The target is pyroglutamyl-peptidase I, from the Terrabacteria group.

Target sequence: MAPGEREGRGGLWPTPLPLTGTKGKRHPGAAGEREGWEGPEIWNTGSMKILVTAFDAFGGESINPTERALQQLPDRIGDAELIKLVIPTKFGESLRRAIEAAEGSAVDAIVCLGQAGGRAHITPERVAINVMDADIPDNAGYQPVDVPVVEGGPAAYFSTLLVKEMVAAMEDSPARLSNTAGTFVCNQLLYGLLHHFAATRVRAGFVHVPFITEQEKTDKPMMELAEIVEGIKRALWAVQAS

Starting minibinder: MRDAEFTPEQNAVFQEILSDGIAEARRLGNDEAVEQLEQLKAAGLKSAKALADVGGVANHFPLDDVDLTRLFR

Predicted structure:
């Protein structure tokens, strides 16, 4: 994997969240002293735009928790405007629509939401891999097996969002970092976005959520929709603060 | 996808990652996780699919010590 070394090392485990919640968005010493400094006040020099996507229902389900969660998100988180889009659960088309929306609104970041049934946590994704290998067909009936997302592309891309800070922001929710987005439409979307925006300032990542209690998956972990919405709002605060 | 050609160094790191996950699973007394990780370790890093398989095990049980980012630093 040649180009995707944007993410810091995972080997430094200990401290989940820095003390003040100010991420290292500036280099130490690059801007002078913080306290006692009379430089420009923290005044808004512009607002940030975040594209937030959700998927329609798939795989025989009548609902998708991410579509429901998207409907409950506010239009803004802090200084960031949220641009919301429901995309089809279709290889290729999901990506094309996300790119079109991101470029059309000149967004600064993309946060994709998807359902990962069977997980007990809200899971920001660390990595996307260069393979489509579907256990079920997508909503267009396409079911690729061992097909690259991008022929000749690198084996993986890391999310360009600060995924550890997103997890830390969700401290009151069941949240953890995930090391696979699977090999279905969600992974293809994330890989494709990271590939497309690799040479740009646009950041991209993916957050998987469990089943919601309305889906009545009694033999599987579930979360209340309101709890998922609160977690996602906190993750989006971390994205806008970065 | 190009043949998911991983370097010998990446293969060695993959083996270390799985050893760390196996050690964690043993500490937790999770025999099923140990068995699945041992099978993935023996199969090796032959394609990008192996990353999804390992990550799936780590998400399912779950396991914290499986850190696939070490492959791509």
């Amino acid at each position: 994997m040649a180009p995707g070394e944007r993410e810091g090392r995972g080997g430094l485990w200990p401290t989940p969240l820095p003390l003040t919640g100010t991420k290292g968005k500036r280099h130490p010493g690059a801007a002078g002293e913080r306290e006692g400094w009379e430089g420009p006040e923290i005044w808004n020099t512009g607002s940030m735009k975040i594209l937030v996507t959700a998927f329609d229902a798939f795989g025989g389900e009548s609902i998708n928790p991410t579509e429901r969660a998207l409907q409950q998100l506010p239009d803004r988180i802090g200084d960031a405007e949220l641009i919301k889009l429901v995309i089809p659960t279709k290889f290729g088309e999901s990506l094309r629509r996300a790119i079109e929306a991101a470029e059309g609104s000149a967004v600064d970041a993309i946060v994709c939401l998807g359902q990962a049934g069977g997980r007990a946590h809200i899971t920001p994704e660390r990595v996307a891999i260069n393979v489509m290998d579907a256990d079920i067909p997508d909503n267009a009936g396409y079911q690729p097996v061992d097909v690259p997302v991008v022929e000749g592309g690198p084996a993986a891309y890391f999310s360009t969002l600060l995924v550890k800070e997103m997890v830390a922001a969700m401290e009151d929710s069941p949240a953890r970092l995930s090391n696979t987005a699977g090999t279905f439409v969600c992974n293809q979307l994330l890989y494709g976005l990271l590939h497309h925006f690799a040479a740009t300032r646009v950041r991209a990542g993916f957050v998987h959520v469990p089943f919601i209690t309305e889906q009545e998956k009694t033999d599987k972990p579930m979360m209340e929709l309101a709890e998922i919405v609160e977690g996602i709002k906190r993750a989006l605060w971390a994205v806008q603060a970065s | 996808m190009r043949d998911a050609e991983f370097t010998p160094e990446q293969n060695a790191v993959f083996q270390e990652i799985l050893s760390d996950g196996i050690a964690e699973a043993r500490r937790l007394g999770n025999d099923e996780a140990v068995e699945q990780l041992e099978q993935l370790k023996a199969a090796g890093l032959k394609s990008a699919k192996a990353l999804a398989d390992v990550g799936g095990v780590a998400n399912h049980f779950p396991l914290d010590d499986v850190d696939l980012t070490r492959l791509f630093r």

All the structures and binding effects that follow come from a prediction model, and none is a laboratory measurement.

## Mutant 1: G55A

We begin in the binder's third helix, where G55 just grazes the target's N179 and T180, and we substitute alanine. Predicted affinity decreases sharply, and the model can no longer place the binder with confidence. Alanine adds only a methyl group, so we might infer that the helix lies too close to this target loop to leave room for a side chain. We keep the starting design as the running best.

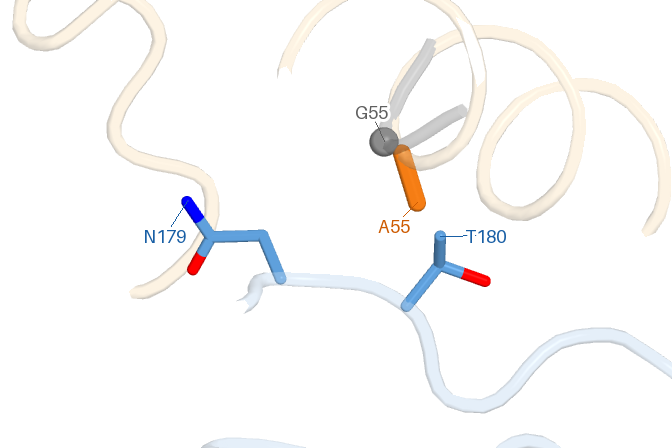
G55A laid onto the earlier design's pose near target N179 and T180, with the old side chain gray, the new one orange and target residues blue. Here and below, any dashes link polar atoms that lie close in one sampled model; the discussion ignores those that don't recur across predictions.

## Mutant 2: K49E

On the same helix, K49 forms a salt bridge with the target's D133 and rests against T183. K49E reverses its charge. This mutant is expected to be a far weaker binder, and again no reliable pose emerges. The likely trouble is that a carboxylate now faces another carboxylate, turning attraction into repulsion. Lysine stays.

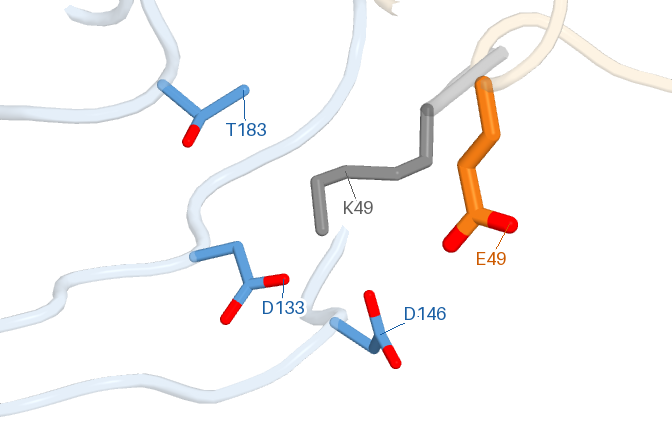
K49E, with target D133, D146 and T183.

## Mutant 3: M1L

Now to the binder's N-terminus, where M1 brushes the target's E151 and we try leucine. The mutant ranks about level with the running best. The pose shifts and L1 settles against the target's N130 and A155, but new contacts from a presumably mobile chain end may be worth little. We leave M1 in place.

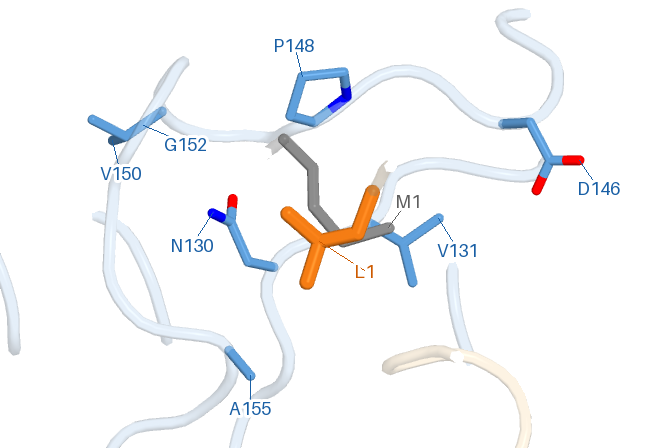
M1L, with nearby target residues including N130, V131 and A155.

## Mutant 4: L63E

L63, in the loop after the third helix, makes only glancing contact with the target's R176. With L63E, the design is less likely to bind, by the model. E63 does form a salt bridge with R176 and leans on the target's H121, but the binder adopts a different pose. Those contacts alone don't explain the loss; perhaps leucine helps support the original arrangement. The substitution is dropped.

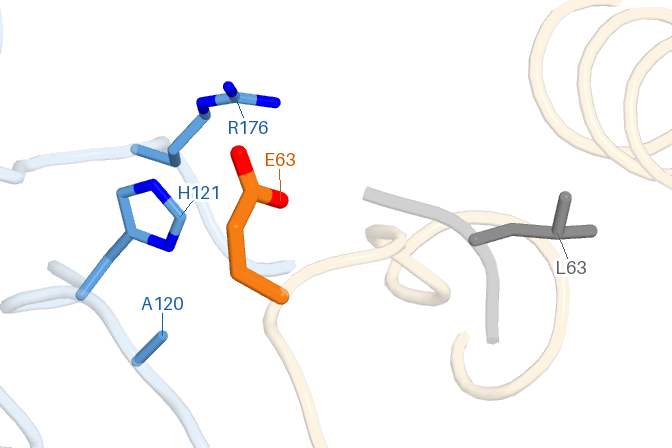
L63E with target A120, H121 and R176, the old binder laid onto the new pose.

## Mutant 5: R73E

At the binder's C-terminus, R73 has no lasting contact with the target. We reverse its charge with R73E, and predicted affinity is essentially unchanged. The pose moves, but glutamate finds no steady partner either, which suggests that charge matters little here. We still have the starting design as our running best.

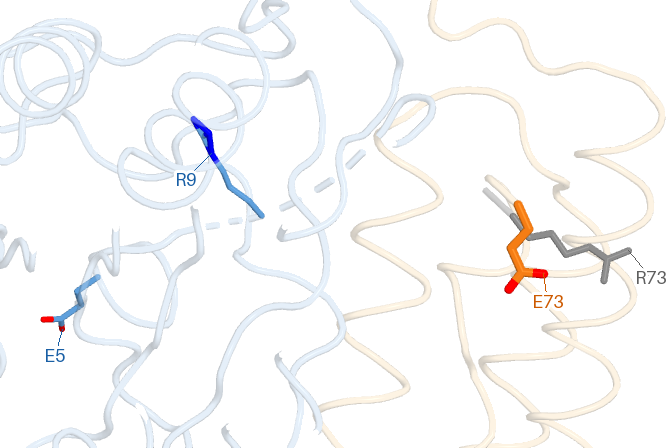
R73E, with target E5 and R9.

## Mutant 6: P62E

Back in the loop after the third helix, P62 lies against the target's R176. We replace it with glutamate, and the mutant ranks higher. In a shifted pose, E62 keeps that contact and adds a hydrogen bond to R176 through its own backbone. Removing proline's rigid ring may let the loop fit better, and an acidic side chain should be comfortable near arginine, although no salt bridge appears. P62E enters the running best.

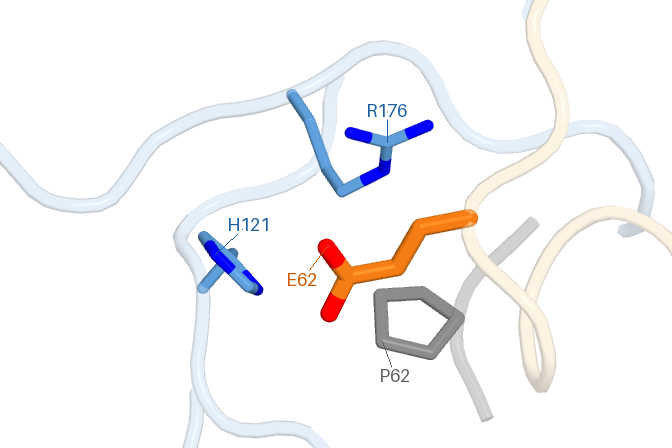
P62E, with target H121 and R176.

## Mutant 7: N59D

The binder's N59, on the third helix, nestles against the target's S178 and N179, hydrogen bonding to both, including the backbone of N179. N59D keeps the shape and adds a negative charge. Predicted affinity decreases.

D59 retains the bonds to S178 and the N179 backbone, and trades the other N179 bond for one to the T180 backbone. Elsewhere, binder A48 gains contact with target A155, while binder A58 loses contact with N179. This reshuffling offers no clear explanation, and we keep asparagine.

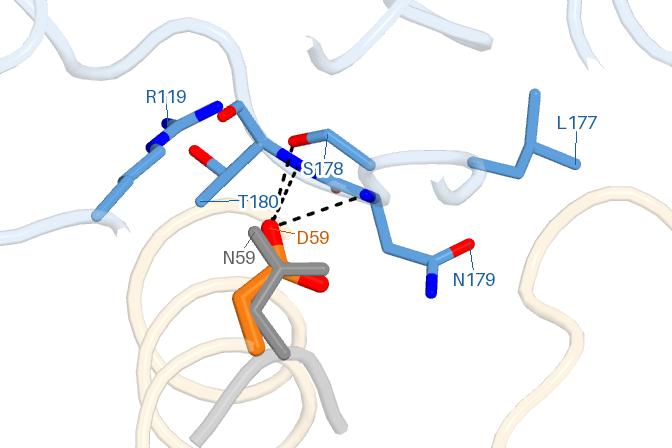
N59D, with target R119 and L177 through T180.

## Mutant 8: R2E

Near the binder's N-terminus, R2 only skims the target's D146. After the charge reversal R2E, the design is about as likely to bind as before, by the model. E2 has no persistent target contact, and presumably there was little to lose. The running best is unchanged.

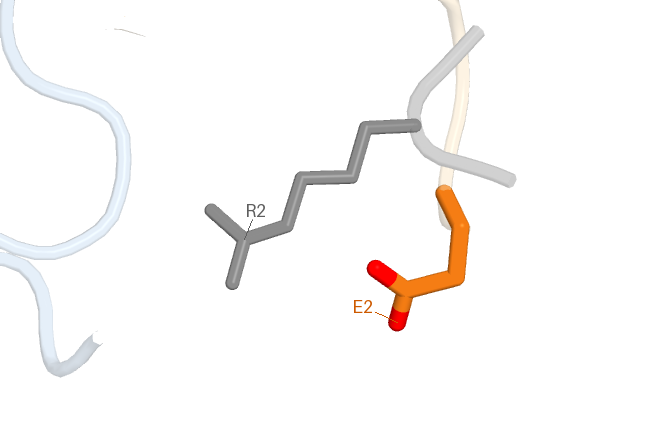
R2E, with the old binder laid onto the new pose and no target residue close enough to draw.

## Mutant 9: E62G

We return to the binder's E62, which rests on the target's R176 and bonds to it through the backbone. E62G removes the side chain altogether. The result is expected to be a weaker binder. G62 hardly reaches R176, and the hydrogen bond is gone. In this design, then, glutamate may help hold the loop where its backbone can make that bond. We retain E62.

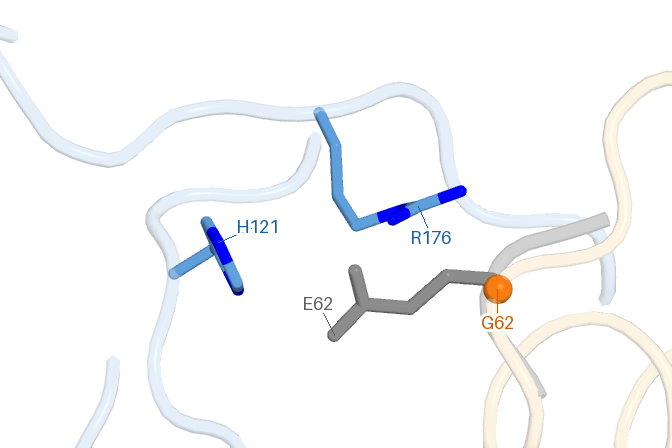
E62G, with target H121 and R176.

## Mutant 10: A48L

A48, on the binder's third helix, is just within reach of the target's I129, N130 and A155. We enlarge it to leucine, and predicted affinity increases. L48 fits against N130, V131 and A155, probably burying nonpolar surface that alanine was too short to cover.

The rest of the interface adjusts too. Binder E62 gains contact with target H121, and binder F72 with A155. Meanwhile, binder F6 leaves A155, and N59 keeps only its bond to the backbone of N179, along with its hold on S178. We carry A48L forward with P62E.

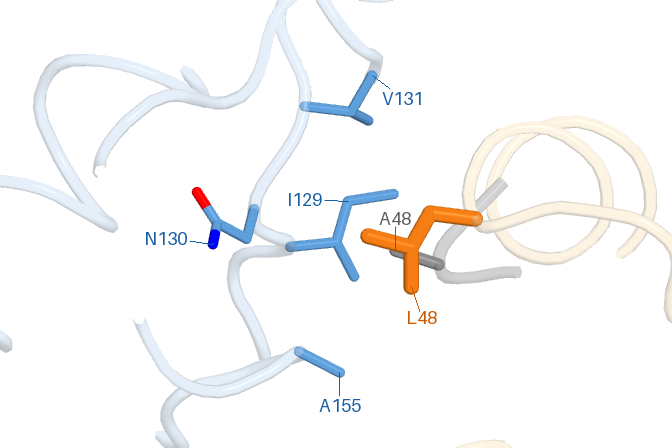
A48L, with target I129, N130, V131 and A155.

## Mutant 11: N59D with L48 present

With leucine at position 48, the binder's N59 touches the target's S178 and hydrogen bonds to it and to the N179 backbone. We try N59D in this setting, and the ranking hardly moves. D59 preserves those interactions and adds packing and another hydrogen bond with N179, while binder K49 loses its salt bridge to target D133. Gains and losses may cancel. We keep N59, noting that the same substitution can fare differently on different backgrounds.

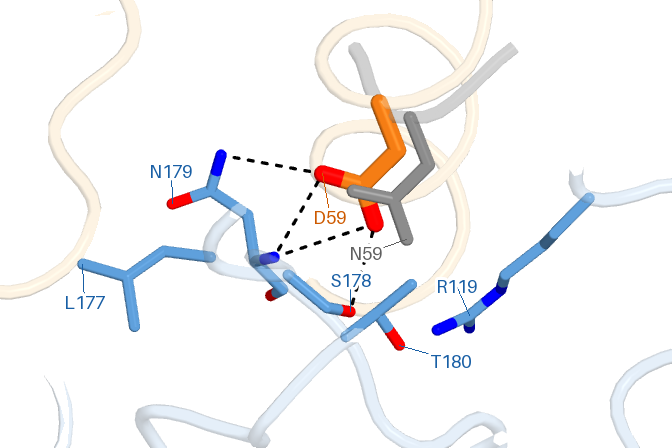
N59D in the L48 design, with target R119 and L177 through T180.

## Mutant 12: E62G with L48 present

The binder's E62 now lies against the target's H121 and R176, with its backbone still bonded to R176. We make E62G again, and predicted affinity holds steady. Glycine gives up the side-chain contacts, but this time the backbone hydrogen bond survives. Across the variants at this position, that bond tracks the outcome better than the charge does, so it may be what counts. E62 remains in the running best.

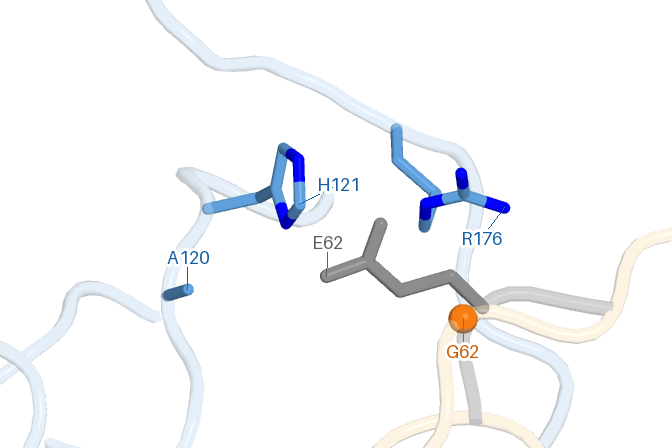
E62G in the L48 design, with target A120, H121 and R176.

## Mutant 13: A58L

A58 is another small residue on the third helix, in marginal contact with the target's N179. The A58L mutant is expected to bind about as well as the running best. Leucine sits against N179, binder N59 regains a hydrogen bond there, and binder R2 meets target D146. However, the K49 salt bridge to target D133 and the E62 contact with target H121 both disappear. The extra bulk seems to trade some contacts for others, and we keep alanine.

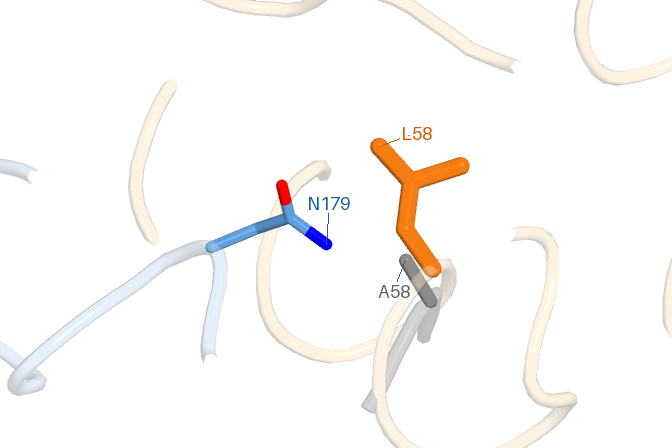
A58L, with target N179.

## Mutant 14: K49Y

The binder's K49 lies against the target's D133 and forms a salt bridge with it. This time we substitute tyrosine, and the mutant ranks neither higher nor lower. Y49 spreads across the target's V131, D133 and D146, hydrogen bonding to both aspartates. Binder R2 gains a salt bridge with D146 and F6 returns to target A155, while L48 loses V131.

Compare this with glutamate: the acidic patch appears to accept a neutral hydrogen bond donor in place of a positive charge, but to reject a negative one. We stay with lysine.

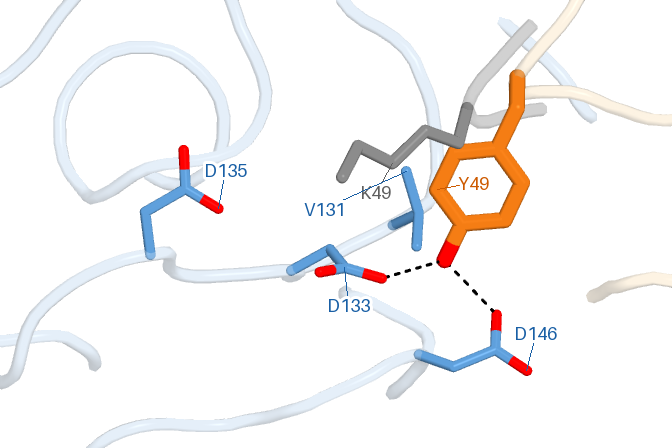
K49Y, with target V131, D133, D135 and D146.

## Mutant 15: L68P

In the binder's fourth helix, L68 makes faint contact with the target's N179. We substitute proline, and the design is more likely to bind, by the model. P68 tucks against N179, binder T69 reaches target V127, and binder F72 reaches I129. The binder gives up the K49 salt bridge to D133 and the contact between L51 and target I129.

Proline often disrupts helices, but it can suit their first turn. Here it may set this short helix more snugly against the target's strands. L68P joins the running best.

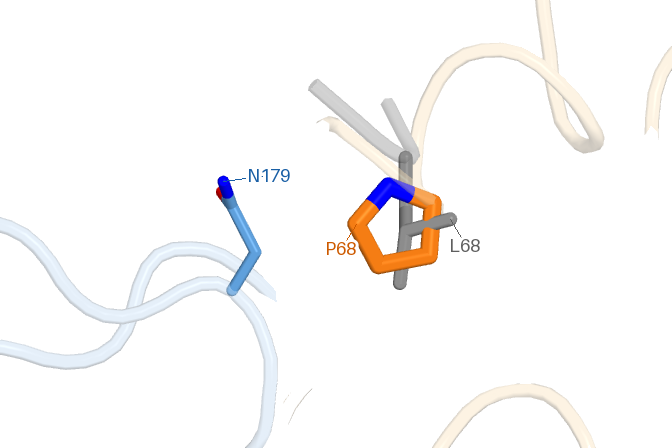
L68P, with target N179.

## What this target wants

The best design overall combines A48L, P62E and L68P, and it ranks far higher than the start, with a confidently predicted interface.

Final minibinder: MRDAEFTPEQNAVFQEILSDGIAEARRLGNDEAVEQLEQLKAAGLKSLKALADVGGVANHFELDDVDPTRLFR

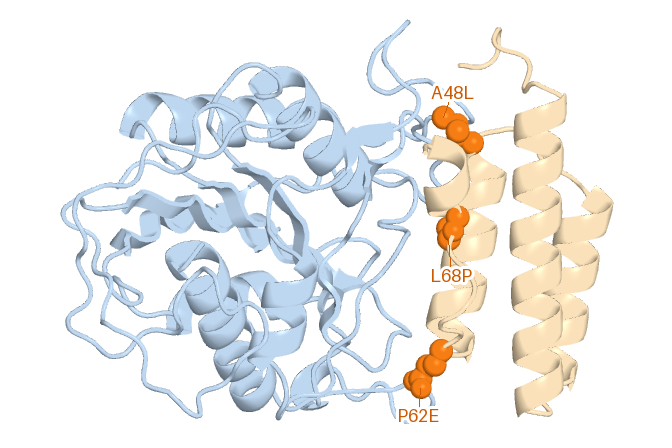
The whole final complex, with the target pale blue, the binder pale orange and the side chains that differ from the start as orange spheres.

The predictions favor nonpolar coverage of the target's strands and adjoining loops. Binder L48 covers N130, V131 and A155, while F72 spans V127, I129, A155, A156 and F158. Beside it, T69 meets V127, F158 and N179, and the compact ring of P68 also meets N179. F72 and T69 were never varied, so their importance is inferred from contacts alone.

On the polar side, the model favors asparagine at binder position 59, bonded to the target's S178; aspartate at best matches it. The target's R176 takes a salt bridge from binder D64 and contact from E62. Position 62 seems to benefit from a residue that lets the backbone approach R176, although that hydrogen bond is not evident in the final complex. Facing the target's D133, position 49 accepts lysine or tyrosine.

The binder's ends appear tolerant, even though R2 finishes in a salt bridge with target D146, and D3 and R73 sit near like charges on target E151 and R126. What the predictions disfavor is glutamate in place of L63 and, most strongly, a negative charge at position 49 or even a methyl group added to G55.